# Side-chain changes in a minibinder against a helix-turn-helix protein

The target was a helix-turn-helix protein, or possibly one domain of it.

Target sequence: MSNFGDRLRELRKLNKITQKQLSIDIHISERGVQSYESNEKKPGLDVLIALSDYFNVSLDYLAGLSDNPKINK

Starting binder sequence: MATLRELAREFYEAVKRDVEAGRRGPSEEARRAFARLAERLRQDKDYFSPKLAEFIIENLESELRRPSPSLVETARRLVNHLPANV

All structures and effects on binding were computed rather than measured.

## 1. F55Y

The F55Y variant lost predicted affinity relative to the starting design, which remained the incumbent. In binder helix 3, F55 lay against target M1, L45 and L48. Tyrosine kept those contacts and added a hydrogen bond to the backbone of target P43. Burying a hydroxyl among nonpolar residues may have cost more than that bond repaid.

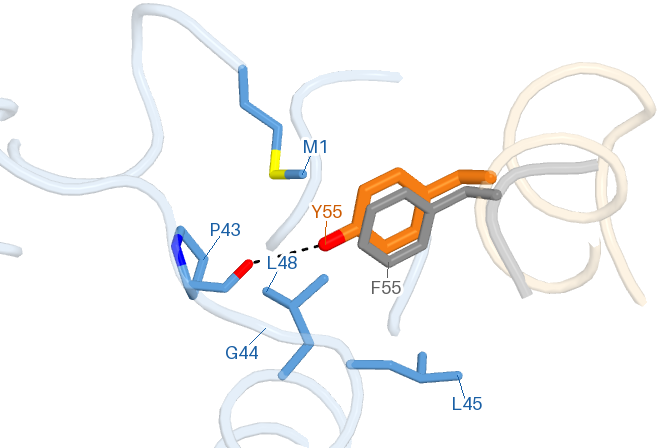
F55Y, with the old side chain in gray, the new one in orange, and target M1, P43, L45 and L48 in blue. These views use one predicted model apiece and draw its polar contacts as dashes; the text follows the consensus of the predictions, so the two can differ.

## 2. R77L

Following R77L, the binder was predicted to bind more strongly, and this variant became the incumbent. On helix 4, arginine had touched target I49, whereas leucine rested against both target D46 and I49. Elsewhere, the backbone of the binder's own D46 gained a hydrogen bond to target N72. Arginine had formed no salt bridge, so a compact nonpolar side chain probably made better use of the surface.

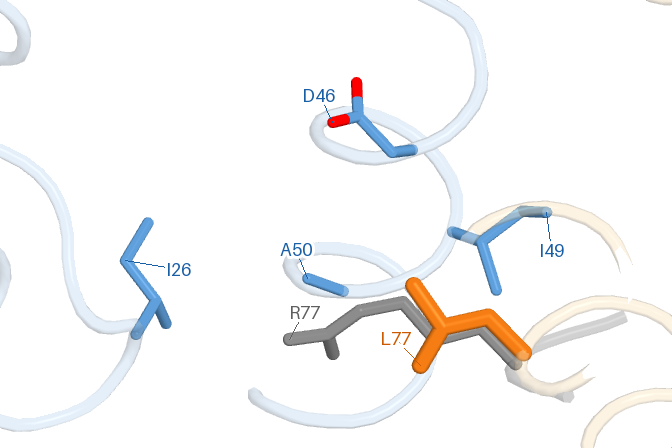
R77L beside target D46 and I49.

## 3. L52E

The modelled interface for L52E was far worse than the incumbent's. L52, in helix 3, had sat against target L59 and D60. Glutamate hydrogen-bonded to their backbones but brought its negative charge close to that of D60, a likely source of repulsion. Binder F55 and I56 gained contacts, while binder F48 lost target L59 and the backbone of binder S49 lost its bond to target D60.

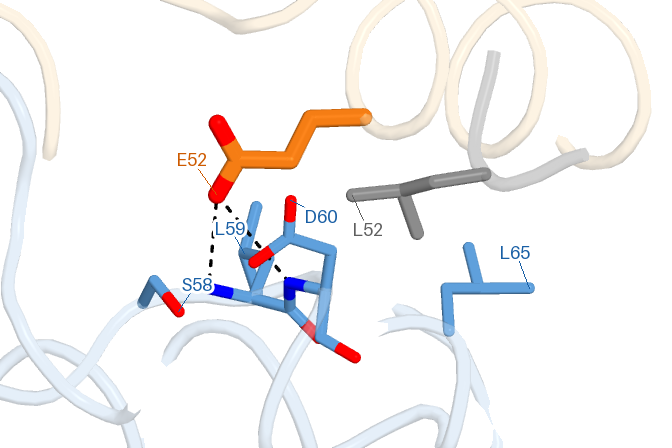
L52E with target S58, L59, D60 and L65.

## 4. K51I

The prediction for K51I was essentially unaltered binding, and the change was not kept. Lysine and isoleucine both leaned on target L65 from helix 3. The hydrocarbon stretch of lysine presumably supplied all that this contact needed.

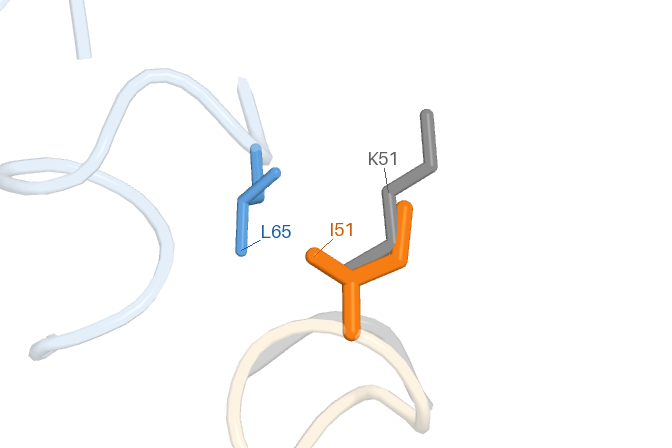
K51I next to target L65.

## 5. T74I/L78M

Here T74I/L78M lowered predicted binding. Both positions lay in helix 4. Isoleucine kept threonine's contacts with target D46 and L45, but methionine only grazed target I49, where leucine had packed. Binder L60 also lost contact with target L45. Packing seemed looser, though this variant alone could not assign the loss to either change.

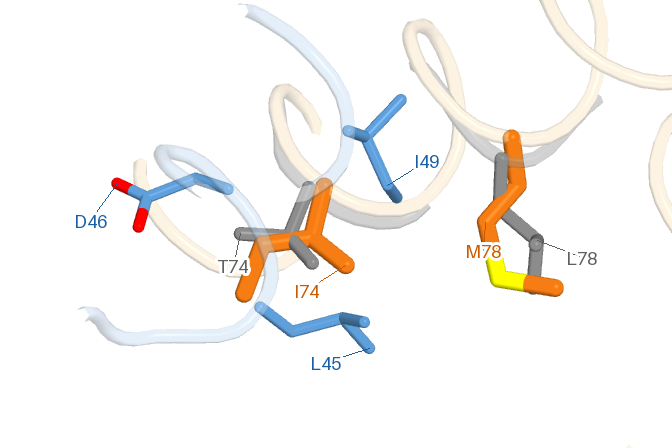
T74I/L78M facing target L45, D46 and I49.

## 6. F48Y

F48Y brought a loss of predicted affinity. This binder loop position met target L59 with either ring, and the added hydroxyl found no hydrogen-bond partner on the target. The backbone bond from binder D46 to target N72 disappeared, suggesting that the loop had been disturbed.

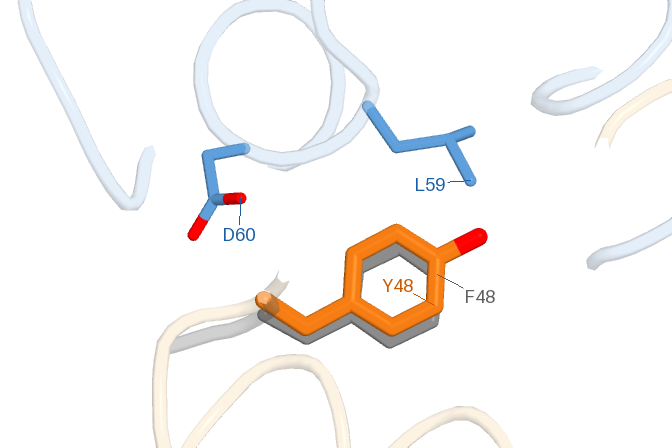
F48Y near target L59 and D60.

## 7. H81R

With H81R, the binder was expected to bind far more weakly. From helix 4, histidine had nestled against target I49 and L59 while hydrogen-bonding to target D53. Arginine formed a salt bridge with D53 and a bond to the backbone of target S52, but gave up both nonpolar contacts. Binder L77 also lost target D46, and the bond from binder D46 to target N72 broke. The new polar contacts apparently could not replace the fit of the ring.

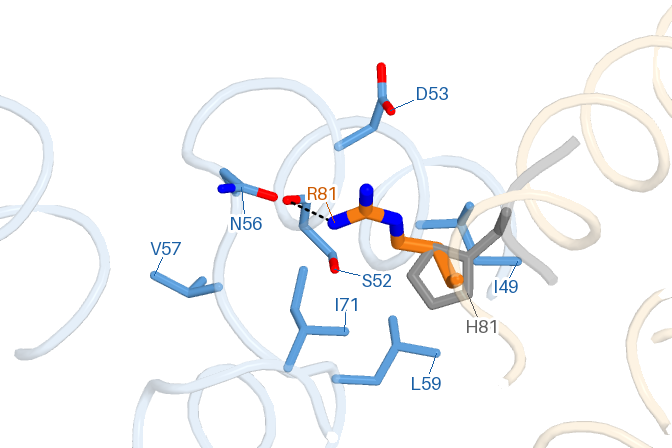
H81R among target I49, S52, D53 and L59.

## 8. H81A

The computed interface for H81A was worse than the incumbent's. Alanine scarcely reached target I49 and lost target L59 and D53 altogether, while binder F55 parted from target M1. Together with H81R, this suggested that histidine's value lay in packing and hydrogen-bonding at once.

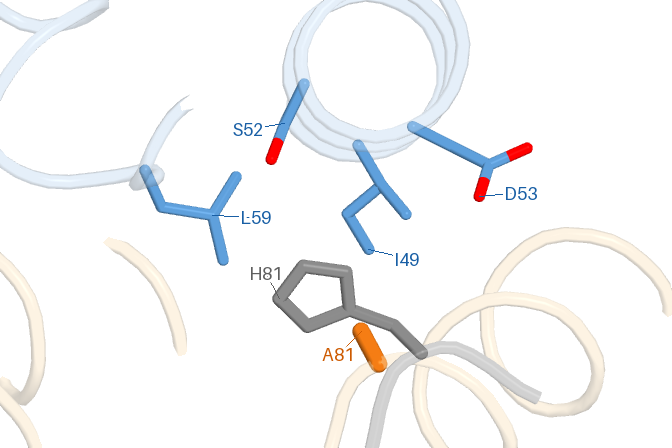
H81A with target I49, S52, D53 and L59.

## 9. F48Y/F55Y

Modelling of F48Y/F55Y indicated severely impaired binding. Binder Y55 again bonded to the backbone of target P43, but Y48 now had no stable hold on the target, and binder D46 lost its bond to target N72. Each tyrosine had been unfavorable alone, and their costs appeared to accumulate.

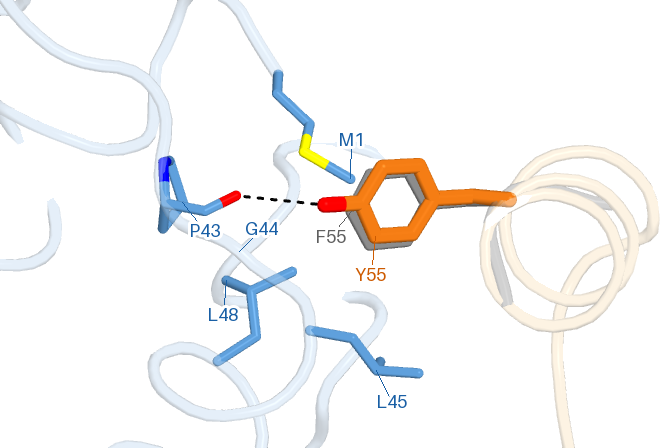
The F55Y change of this pair, with target M1, P43, L45 and L48.

## 10. T74I

On its own, T74I reduced predicted binding. Isoleucine touched target L45 and D46 as threonine had, but binder L60 again lost target L45, so that effect did not require L78M. The larger side chain may have disturbed the fit of its neighbors around L45.

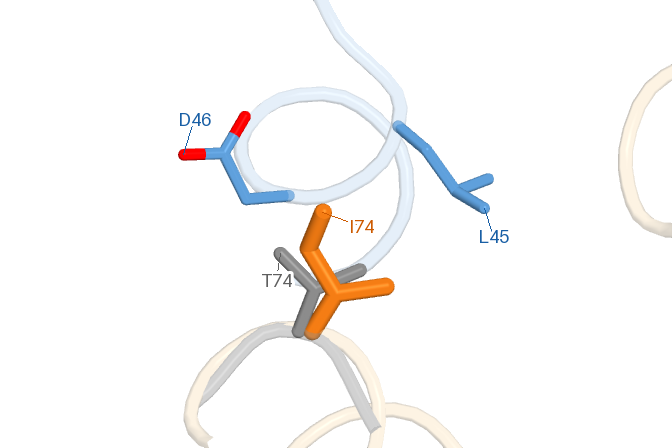
T74I beside target L45 and D46.

## 11. F48S/L78F

The F48S/L78F variant showed a drop in predicted affinity. Serine gave up the loop's contact with target L59, while phenylalanine on helix 4 still met target I49. The backbones of binder D46 and S49 lost their bonds to target N72 and D60, respectively, although binder L52 gained target L65. A loosened loop was a plausible cause, but neither change was tested alone.

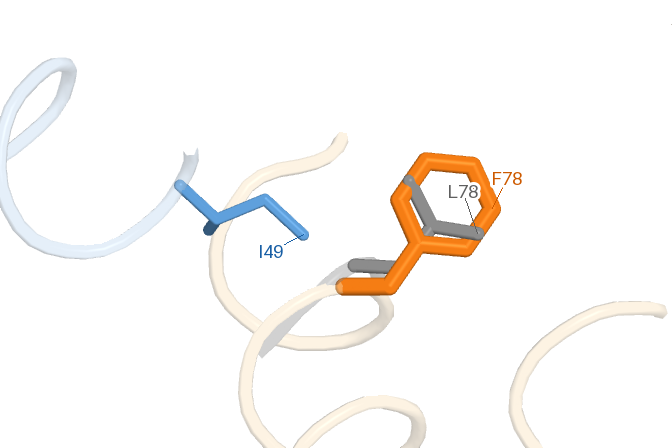
The L78F change of this pair, with target I49.

## 12. L52R

After L52R, the binder was predicted to hold the target more weakly. Arginine made a salt bridge with target D60 but abandoned leucine's contact with target L59. As with glutamate, binder F55 and I56 gained contacts while binder D46, F48 and S49 lost theirs. Either charge therefore seemed to unsettle the neighboring loop, with the one complementary to D60 doing less harm.

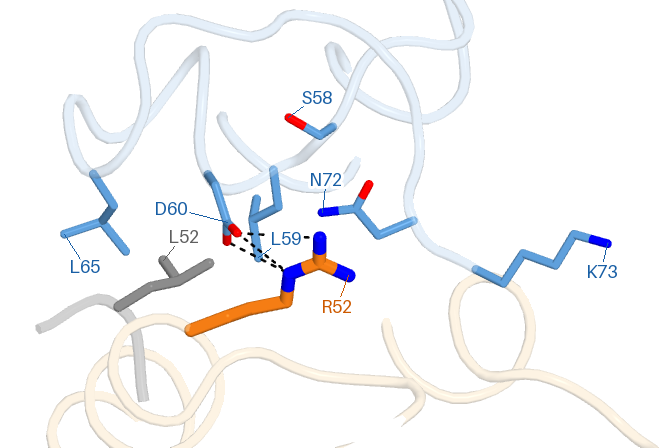
L52R with target L59, D60, L65 and N72.

## 13. I56E

The predicted interface for I56E was far poorer than the incumbent's. Isoleucine in helix 3 had packed against target L45. The variant could not be placed on the target with confidence, so its contacts were unknown. A charge facing that leucine would probably have had to shed water without gaining a partner.

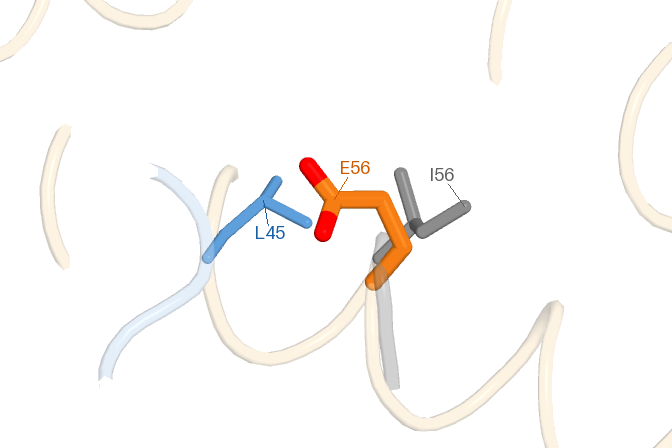
I56E laid onto the incumbent's pose, beside target L45.

## 14. N59Q/N85S

The calculation for N59Q/N85S gave improved binding, and both changes passed into the new incumbent. In helix 3, glutamine kept asparagine's contact with target L45 and added a hydrogen bond to its backbone, plausibly because it was one methylene longer. Binder loop position 85 had no lasting target contact before or after. The new bond offered an explanation, but no variant separated the two changes.

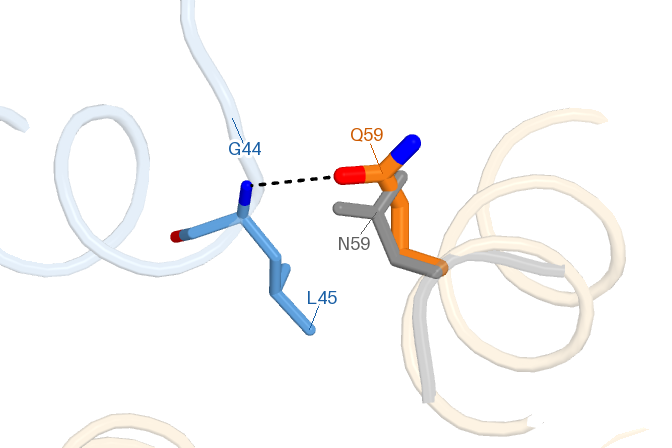
The N59Q change of this pair, with target G44 and L45.

## 15. Y47N

Here Y47N sharply lowered predicted binding. The binder's loop tyrosine had lain against target N72 and bonded to it through its own backbone, whereas asparagine merely brushed target K73. Binder D46, F48 and F55 also lost their contacts with target N72, L59 and L45, respectively. The large ring may have braced the loop and, through it, helix 3.

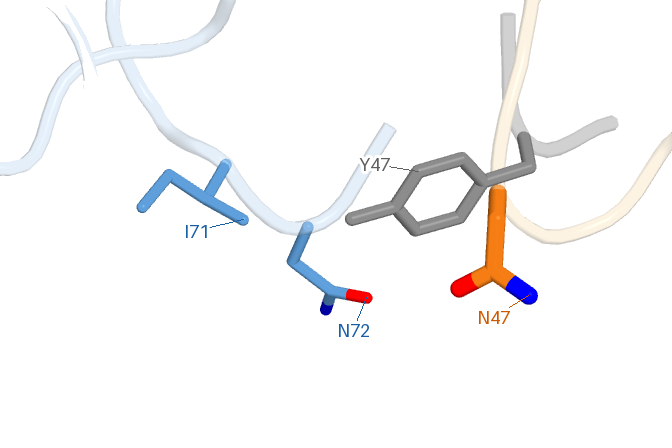
Y47N near target I71 and N72.

## 16. L52M

L52M produced a gain in predicted affinity and became part of the incumbent. Methionine retained leucine's contacts with target L59 and D60 and extended to target L48 and L65. Binder Y47 gained contact with target I71 while losing its backbone bond to N72. Flexible and uncharged, methionine probably filled this largely nonpolar site more completely, without the penalties of glutamate or arginine.

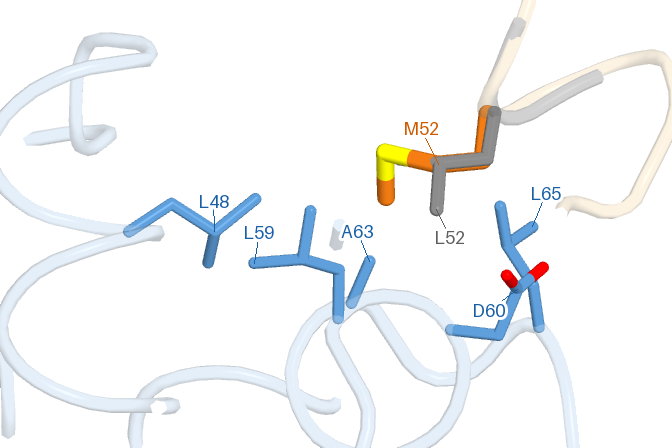
L52M among target L48, L59, D60 and L65.

## 17. L78W

Following L78W, modelled binding was far weaker. Tryptophan kept leucine's contact with target I49 and also reached target L59, while binder Y47 traded target I71 for its earlier bond to N72. These contacts did not explain so large a loss. The bulky ring may have strained the seating of helix 4.

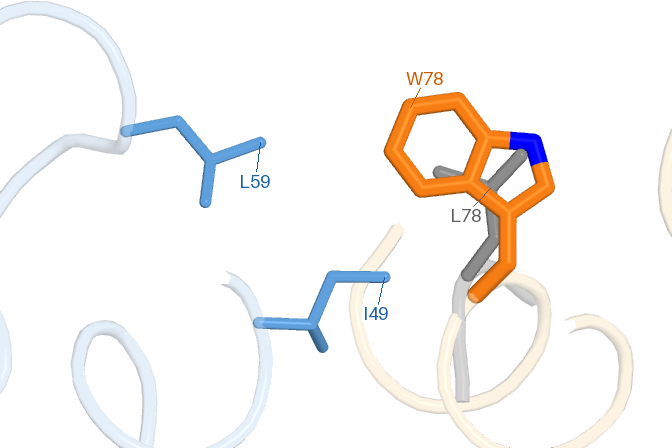
L78W facing target I49 and L59.

## 18. F55I

The interface computed for F55I fell short of the incumbent's. Isoleucine lost the ring's contacts with target M1, L45 and L48 and only skimmed target L65. Binder M52 lost target L48 and the backbone of binder S49 lost its bond to target D60, although Y47 regained its bond to target N72. A shorter, branched side chain seemed unable to span this patch.

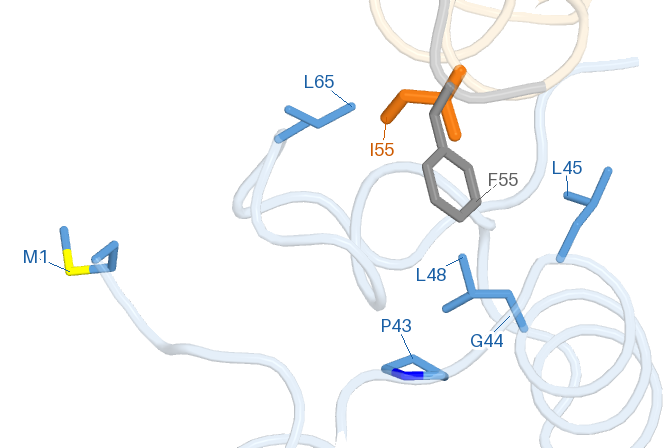
F55I with target M1, L45, L48 and L65.

## 19. F55M

For F55M, the prediction was impaired binding. Of phenylalanine's target partners, methionine kept only M1. Binder M52 lost target L48, binder Q59 its bond to target L45, and binder T74 its contact with target D46. Taken with tyrosine and isoleucine, this suggested a site suited to a broad, flat ring without a polar tip.

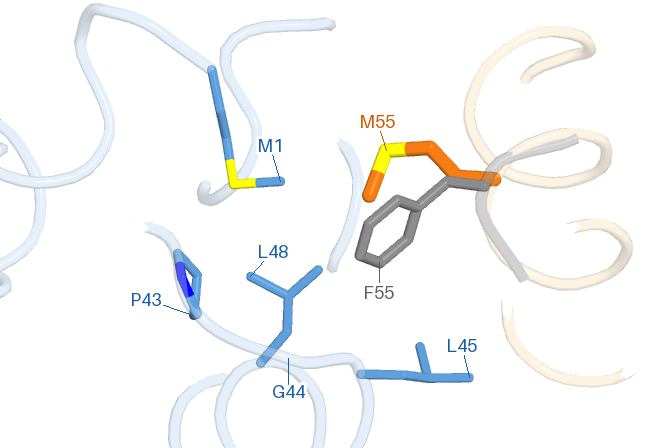
F55M with target M1, L45 and L48.

## The resulting design

The best design carried L52M/N59Q/R77L/N85S. It was predicted to bind far better than the starting design, and its interface was modelled with confidence.

Final binder sequence: MATLRELAREFYEAVKRDVEAGRRGPSEEARRAFARLAERLRQDKDYFSPKMAEFIIEQLESELRRPSPSLVETARLLVNHLPASV

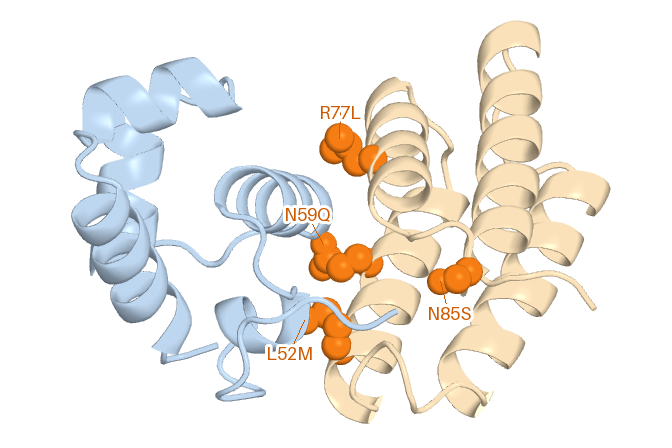
The whole final complex, with the target in pale blue, the binder in pale orange, and the side chains of L52M/N59Q/R77L/N85S as orange spheres.

## What the predictions favored

The predictions favored close, uncharged packing over target L45, L48, I49, L59 and L65. On binder helix 3, that meant flexible methionine at 52, phenylalanine at 55 and nonpolar isoleucine at 56. Glutamine at 59 reached the target backbone, though its benefit was seen only alongside N85S. Position 51 accepted either lysine or isoleucine.

On binder helix 4, the preferred residues were a small threonine at 74, leucines at 77 and 78, and histidine at 81, which combined packing with a hydrogen bond to target D53. The binder loop before helix 3 did best with two aromatic anchors, Y47 against target I71 and N72, and F48 against target L59.

The predictions disfavored charge at binder positions 52 and 56, especially an acid, as well as added hydroxyls at 48 and 55, extra bulk at 74 and 78, and removal of the rings at 47, 55 and 81. New hydrogen bonds and salt bridges did not improve predicted binding when existing nonpolar packing was lost along the way.